A nanobody against a Gemmatimonadaceae TonB family protein

The surface this nanobody covers runs across the strands of a TonB family protein from Gemmatimonadaceae, taking in nearby loops, a short helix and the C-terminal tail. All structures and outcomes here come from computed comparisons of modelled interfaces, not from measurements.

Target: MLRDGTALPPARLANAADLAEGTVPRMLNVEPPFRYPTELYARKVQGDVTLRLHVDSTGRVRPESTSVIASSGYAALDSAAVRGAAALRFAPAVRDGRPVGRSIRFPVLFRHPTAPPLPTDTSLKRF

Starting nanobody: DVQLQASGGGSVQAGGSLRLSCVASQNIERFFGMGWYRQVPGSQRERVALIRFGRIKYAGSVEGRFTISRDNAKNSIYLQMNNLKPEDSAVYYCRAESYDEYWGQGTQVTVSS

The predicted pose of the binder on its target:
Amino acid sequence: MLRDGTALPPARLANAADLAEGTVPRMLNVEPPFRYPTELYARKVQGDVTLRLHVDSTGRVRPESTSVIASSGYAALDSAAVRGAAALRFAPAVRDGRPVGRSIRFPVLFRHPTAPPLPTDTSLKRF
Amino acid sequence: DVQLQASGGGSVQAGGSLRLSCVASQNIERFFGMGWYRQVPGSQRERVALIRFGRIKYAGSVEGRFTISRDNAKNSIYLQMNNLKPEDSAVYYCRAESYDEYWGQGTQVTVSS
Repeated sequence: MLRDGTALPPARLANAADLAEGTVPRMLNVEPPFRYPTELYARKVQGDVTLRLHVDSTGRVRPESTSVIASSGYAALDSAAVRGAAALRFAPAVRDGRPVGRSIRFPVLFRHPTAPPLPTDTSLKRF
Repeated sequence: DVQLQASGGGSVQAGGSLRLSCVASQNIERFFGMGWYRQVPGSQRERVALIRFGRIKYAGSVEGRFTISRDNAKNSIYLQMNNLKPEDSAVYYCRAESYDEYWGQGTQVTVSS
């Protein structure tokens, strides 16, 4: 059974005007290409990775430009997000009717189906 | 294009309270992160309170005194600032994260001794 991280698809993160104008790339993958690391999955370790991606004018991710701008706190989750990002495919951003390259922030969420939800709304957490 | 409008700043005596508001020009459920930063002249902008992926974090210097909250129906976040201290004086900025990041113009908070 495949165990995958998820992504926040473009329709969830962009307003209707941006989608209609094509100013943000639209993700085309049917299934997110992010493999949950087996050992962390077994331990029910969860986390969020935010990547910076460069999506070129053909809708492909430039792997050398992929970076982690917000770590999950687990190197293996961060690495899994970076590796999976290379398999992303997009309809590219459009400017003045032409496809253009663009950098975007791209969150990858690792959630285990039987783990307790990550805590929310706690005043005890610190930077 | 996303616009953030921060308001609610002002002058207050130490020990007082203020409530900051930040209204977004779009549905804030589309942001995976929103929060408040502050900056004193000559210093870097620092994180104060953030909501990311439904999780709230505070700077240690404000924990227990400040409360961030979110009202999706009003496309707004708030910062309730209680027991204010002179070192809380700063320009406060709201920030939102999606495929890009967006900043408000800032609102001045001044706390006198």

Numbering runs sequentially along each chain, without an antibody scheme. Substituted residues are the binder's, and the partners they touch are the target's. Each trial modifies the reference, the best design so far, and is compared with it.

Q: CDR1 Gln26 hydrogen-bonds to Asn15. In CDR2, Leu50 touches Phe127, and Phe53 lies against Asp48, Pro107 and Leu109. What does Gln26→Lys/Leu50→Val/Phe53→His do?

A: The variant is predicted to bind far worse, with no reliable placement on the target. Polar histidine may suit the proline and leucine poorly, though any of the substitutions could be responsible.

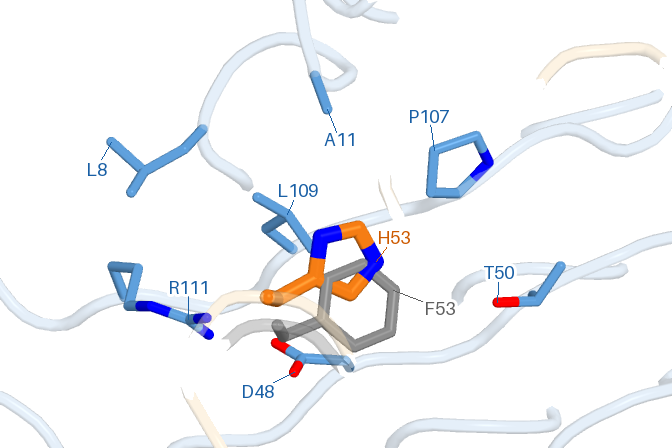
Phe53→His near target Asp48, Pro107 and Leu109, with the old side chain gray, the new one orange and target residues blue. Each close-up shows one of several predicted models, with close polar atoms joined by dashes; the text follows the consensus of the predictions, so the two can differ.

Q: CDR2 Arg55 touches Leu118 and Pro119. In CDR3, Glu101 grazes Arg105, while Tyr99 nestles among Pro10, Leu13, Val24 and Ile104 and makes hydrogen bonds with the Leu8 and Arg105 backbones. How does Arg55→Asn/Tyr99→Arg/Glu101→Gln fare?

A: Predicted binding is far worse, and the pose becomes uncertain. Placing a charge in the tyrosine's hydrophobic pocket is a plausible cause.

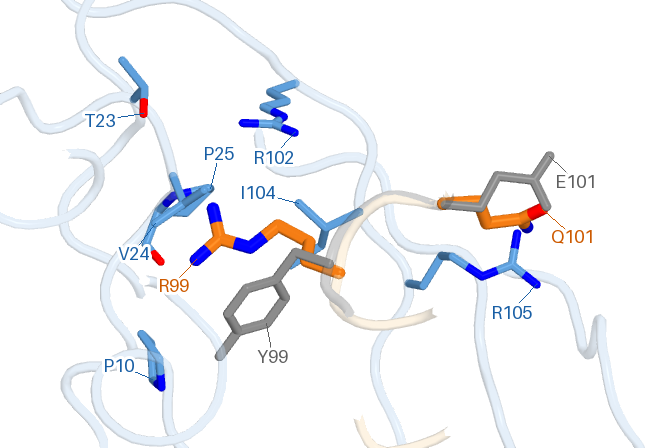
Tyr99→Arg/Glu101→Gln on the earlier pose, with target Val24, Ile104 and Arg105.

Q: Leu50, Phe53 and Arg55 meet Phe127, the Pro107 patch and Leu118, respectively. What about Leu50→Trp/Phe53→Tyr/Arg55→Lys?

A: This design is predicted to bind far worse and cannot be placed dependably. The larger aromatic side chains may crowd their sites.

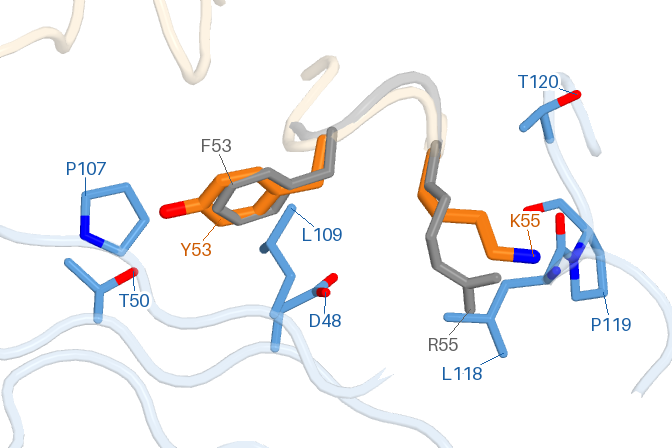
Phe53→Tyr/Arg55→Lys on the earlier pose, with target Asp48, Leu109 and Leu118.

Q: Arg30 touches Ala14, Ile56 brushes Asp121 and Thr122, and Tyr99 fills its pocket. What follows from Arg30→Gly/Ile56→Met/Tyr99→Leu?

A: Binding is predicted to be far worse, without a trustworthy pose. Leucine is hydrophobic but lacks tyrosine's ring and hydroxyl, and glycine may loosen CDR1.

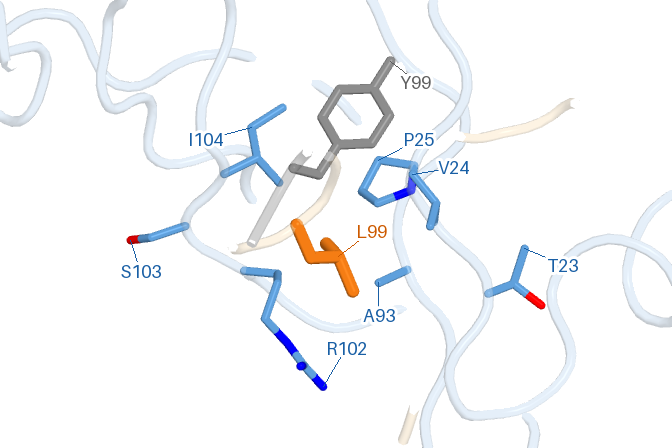
Tyr99→Leu beside target Val24, Pro25 and Ile104.

Q: Leu50 touches Phe127, Ser98 skims Leu13 and Arg105, and Glu101 grazes Arg105. What does Leu50→Ile/Ser98→Leu/Glu101→Asp do?

A: It is predicted to bind better and becomes the reference. In a shifted pose, Ile50 keeps Phe127, Leu98 reaches Val24, and Asp101 forms a salt bridge with Arg105. Binder Arg55 trades Leu118 for Asp121 and binder Lys57 gains Arg126, while binder Arg52 and Phe53 lose target Thr50 and Asp48, respectively. The added charge pairing and hydrophobic contact may both help.

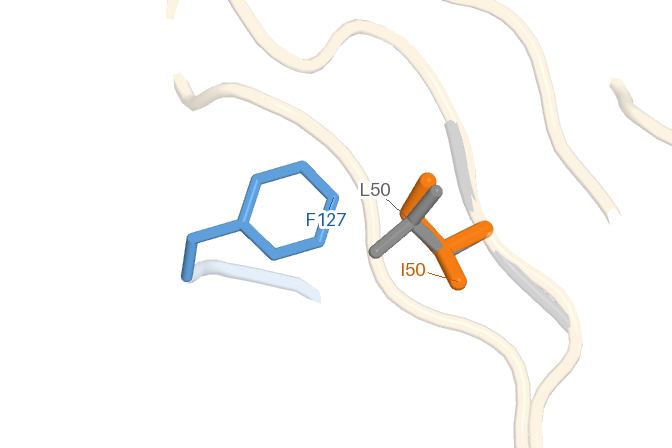
Leu50→Ile beside target Phe127, with the two binders superimposed.

Q: Ile50 touches Phe127, Phe53 covers Pro107 and Leu109, and Leu98 meets Val24. How does Ile50→Leu/Phe53→Ala/Leu98→Gly fare?

A: The prediction is far worse binding, with no settled pose. Alanine and glycine remove hydrophobic bulk from both CDR2 and CDR3, probably leaving gaps.

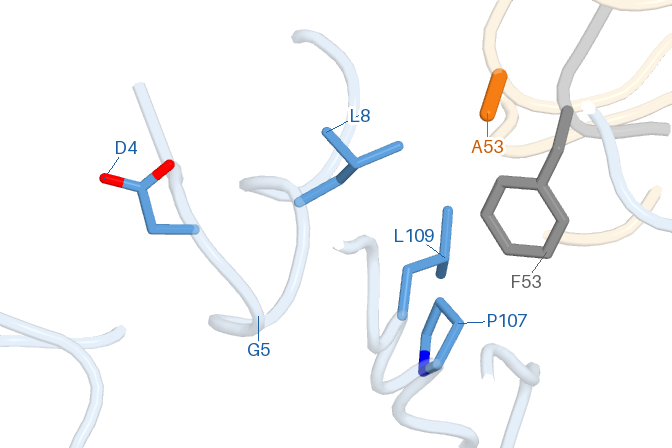
Phe53→Ala near target Leu8, Pro107 and Leu109.

Q: CDR1 Phe32 rests against Pro107, and Ile50 against Phe127. What happens with Phe32→His/Ile50→Ser?

A: The pair is predicted to bind far worse, and its position is unresolved. Both substitutions put polar groups opposite nonpolar partners, which likely weakens the packing.

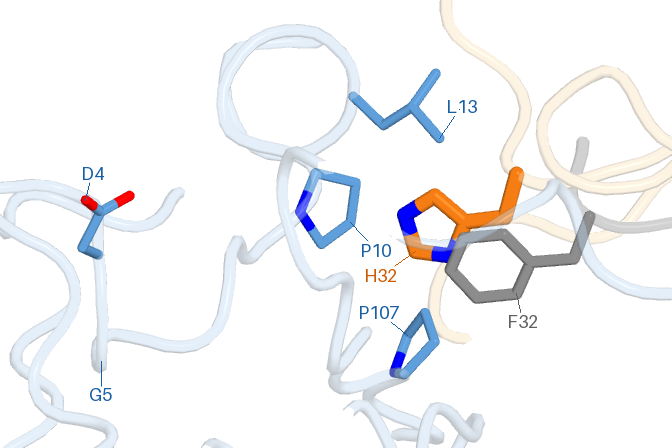
Phe32→His near target Pro10, Leu13 and Pro107.

Q: Ile50 and Lys57 touch Phe127, Lys57 also meets Arg126, and Phe53 covers Pro107 and Leu109. What about Ile50→Leu/Phe53→Asp/Lys57→Trp?

A: Far worse binding is predicted, and no credible pose emerges. Aspartate would bring a negative charge to a hydrophobic patch near target Asp48, a likely mismatch.

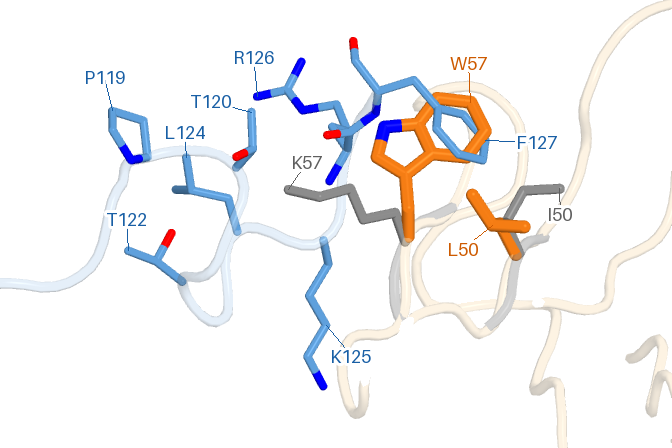
Lys57→Trp/Ile50→Leu on the earlier pose, with target Lys125, Arg126 and Phe127.

Q: Gly33 has no consistent target contact, Leu98 touches Val24, and Asp101 pairs with Arg105. What does Gly33→Ser/Leu98→Ser/Asp101→Glu do?

A: This variant is predicted to bind better and takes over as the reference. The pose shifts, with Ser98 touching Leu13 and hydrogen-bonding to its backbone, and Glu101 lying along Arg105 in a salt bridge. Binder Gln26 and Glu29 gain hydrogen bonds to Asn15 and Arg12, while the Asp121 and Arg126 contacts go.

Positions 98 and 101 are back to their starting residues, so the gain over the start comes from Ile50 and Ser33, singly or together. Ser33 still has no regular target partner, so any effect is probably indirect, perhaps through loop shape.

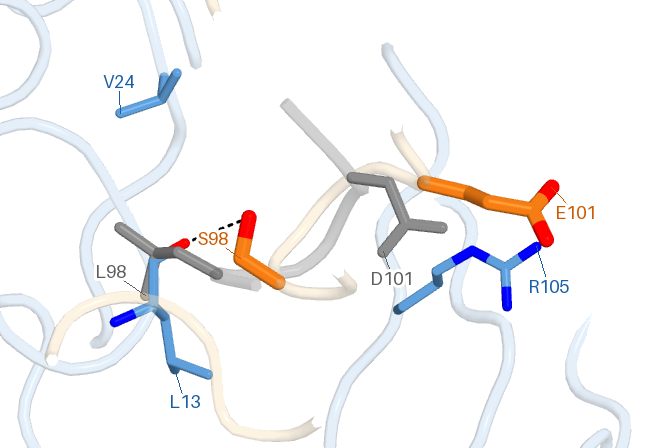
Leu98→Ser/Asp101→Glu with target Leu13, Val24 and Arg105.

Q: Phe32 now sits among target Leu8, Leu13, Thr50 and Pro107, and Asp100 forms a salt bridge with Arg102. How does Phe32→Tyr/Asp100→Glu fare?

A: Though chemically conservative, it is predicted to bind far worse. Glu100 keeps the salt bridge, and Tyr32 retains Leu13 and Pro107 but loses Leu8 and Thr50. The hydroxyl may fit poorly here, although these losses do not fully explain so large a drop.

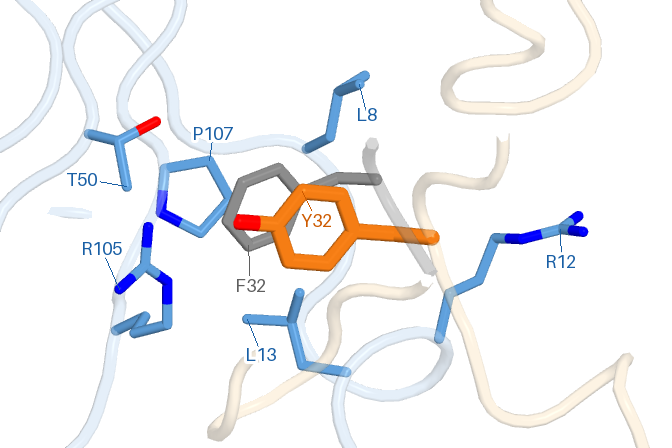
Phe32→Tyr among target Leu8, Leu13, Thr50 and Pro107.

Q: Phe53 touches Leu8, Asp48, Pro107 and Leu109, while Gly54 and Ile56 brush the tail around Asp121. What follows from Phe53→Trp/Gly54→Ala/Ile56→Lys?

A: Predicted binding becomes far worse, leaving the placement in doubt. Tryptophan may be too large, or losing glycine may strain the CDR2 turn.

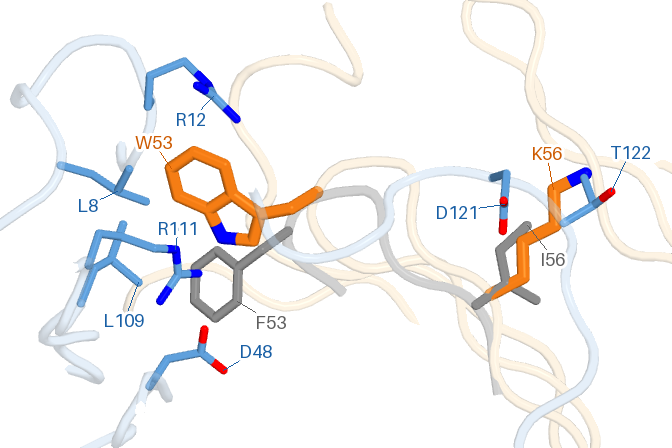
Phe53→Trp/Ile56→Lys on the earlier pose, with target Asp48, Leu109 and Asp121.

Q: Ile50 touches Phe127, Arg95 sits near the like-charged Arg105, and Ser98 bonds to Leu13's backbone. What happens with Ile50→Leu/Arg95→Leu/Ser98→Asp?

A: The design is predicted to bind far worse and has no dependable pose. Any relief of repulsion may be outweighed by putting a charge against Leu13, or Arg95 may support the binder's own loop.

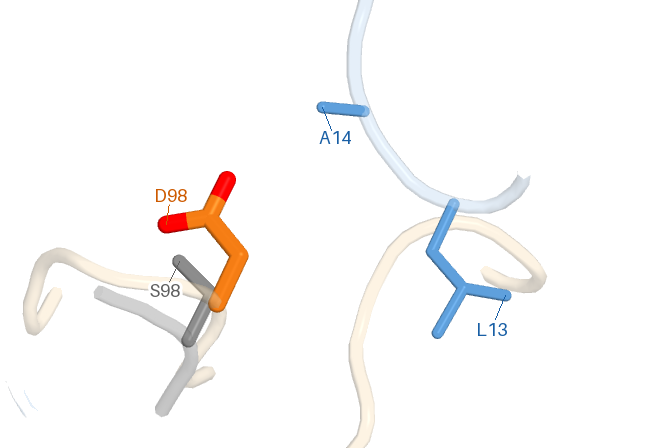
Ser98→Asp beside target Leu13 and Ala14.

Q: Phe53 touches Leu8, Asp48, Pro107 and Leu109, while Tyr58 touches Leu124 and pairs backbones with Lys125. What about Phe53→Leu/Tyr58→Thr?

A: Better binding is predicted, making this the reference. Leu53 keeps all those partners except Pro107, and binder Phe32 gains Arg105. Thr58 makes no lasting target contact, binder Ile50 leaves Phe127, and binder Arg52 loses its bonds to target Asp48 and Thr50. With so much lost, the contacts do not readily explain the gain. Compact, nonpolar leucine may fit better, but its effect is not separated from threonine's.

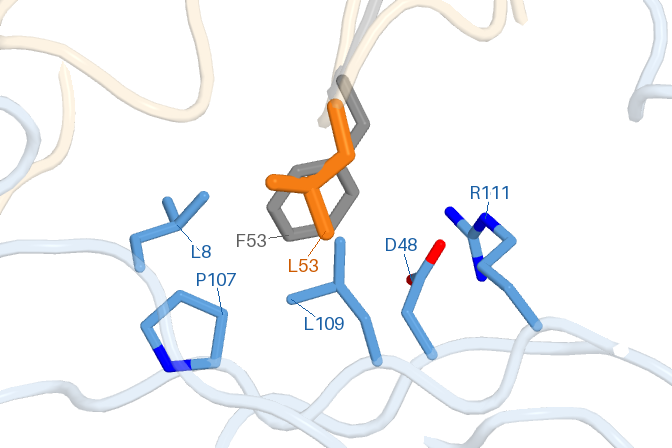
Phe53→Leu with target Leu8, Asp48, Pro107 and Leu109.

Q: Phe32 touches target Leu13, Thr50, Arg105 and Pro107, and Glu97 pairs with Arg105. Tyr99 lies among Leu13, Ala14, Val24, Pro25 and Ile104. How does Phe32→Ser/Glu97→Asp/Tyr99→Lys fare?

A: It is predicted to bind far worse, with no convincing placement. Replacing both aromatic rings with polar or charged groups probably strips the interface of its hydrophobic center.

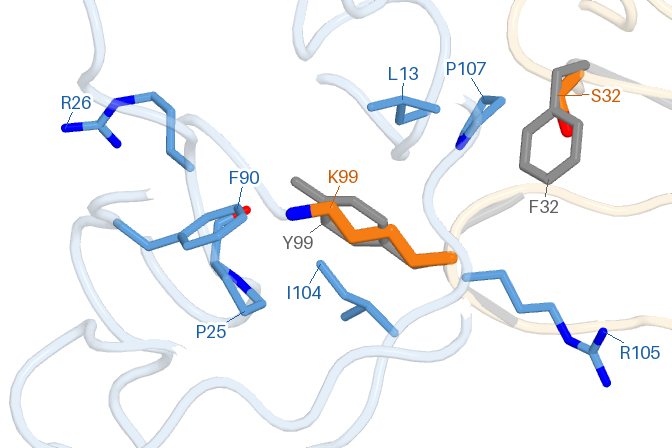
Tyr99→Lys/Phe32→Ser on the earlier pose, with target Leu13, Pro25, Ile104 and Pro107.

Q: Glu97 lies along Arg105 in a salt bridge, and Tyr99 hydrogen-bonds to Pro25's backbone from its pocket. What does Glu97→Asp/Tyr99→Phe do?

A: The result is worse predicted binding, in a shifted pose. Asp97 keeps the salt bridge but loses the packing. Phe99 retains most of the pocket and its backbone bonds with Leu13 and Arg105, but loses Pro25 altogether. The ring seems to do much of the work, with the hydroxyl or glutamate's length adding more.

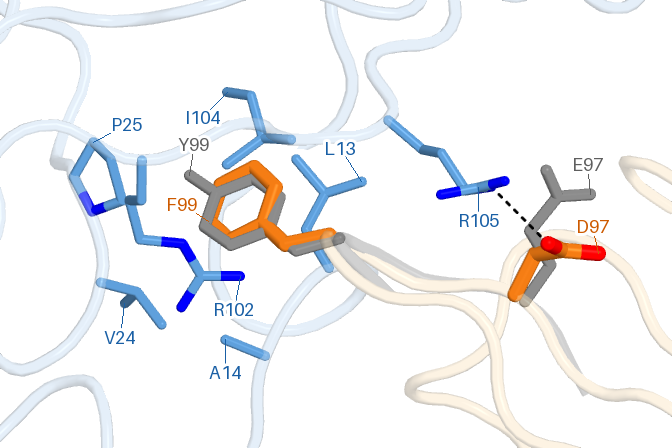
Tyr99→Phe/Glu97→Asp with target Leu13, Pro25, Ile104 and Arg105.

Q: Arg30 touches Ala14 and Asn15, Phe31 skims Arg12, and Glu101 pairs with Arg105. What follows from Arg30→His/Phe31→Glu/Glu101→Gln?

A: Binding is predicted to be far worse, and the pose is unreliable. Glutamine cannot form the salt bridge, and losing Phe31 may unsettle CDR1.

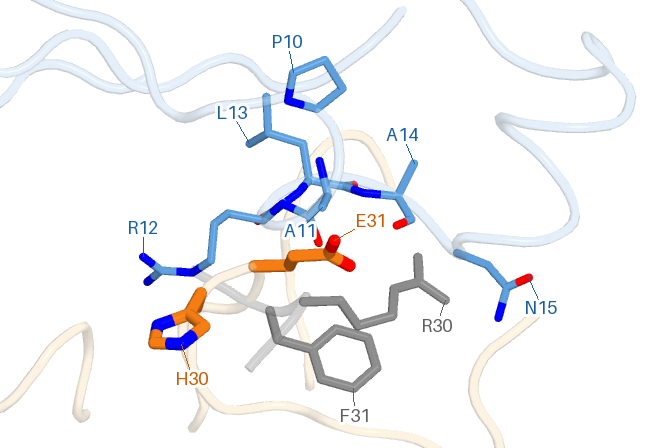
Arg30→His/Phe31→Glu on the earlier pose, with target Arg12, Ala14 and Asn15.

The best design overall carries Gly33→Ser/Leu50→Ile/Phe53→Leu/Tyr58→Thr. It is predicted to bind far better than the start, and its interface is modelled with confidence.

Final nanobody: DVQLQASGGGSVQAGGSLRLSCVASQNIERFFSMGWYRQVPGSQRERVAIIRLGRIKTAGSVEGRFTISRDNAKNSIYLQMNNLKPEDSAVYYCRAESYDEYWGQGTQVTVSS

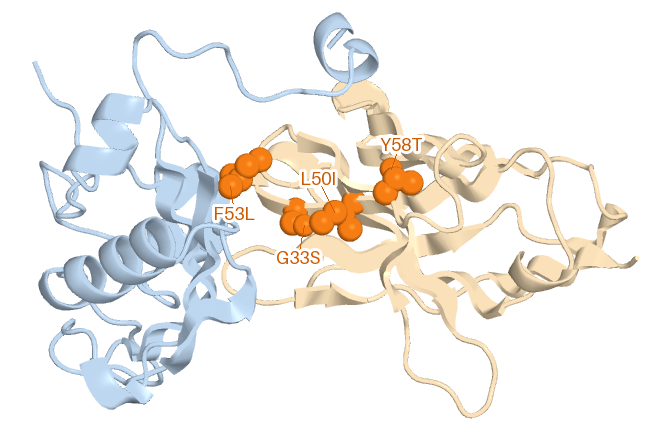
The final complex, with the target pale blue, the binder pale orange and side chains that differ from the start as orange spheres.

Since substitutions always came in groups, preferences at single positions remain inferences. The predictions favor a CDR3 that pairs backbones with target Leu13 and Arg105 and sets Tyr99 into the pocket by target Val24, Pro25 and Ile104. Around it, they favor acidic side chains: binder Glu97 and Glu101 for target Arg105, and Asp100 for target Arg102.

They also favor nonpolar side chains at binder positions 32 and 53, with phenylalanine over target Leu13 and Pro107 and leucine against target Leu8 and Leu109. Binder Gln26, Glu29 and Arg30 hold the edge from target Arg12 to Asn15, whereas contacts with the tip of the target's tail appear dispensable. The predictions argue against polar groups at binder positions 32 and 53, very small or very bulky residues at 53, replacing Tyr99, and neutralizing Glu101.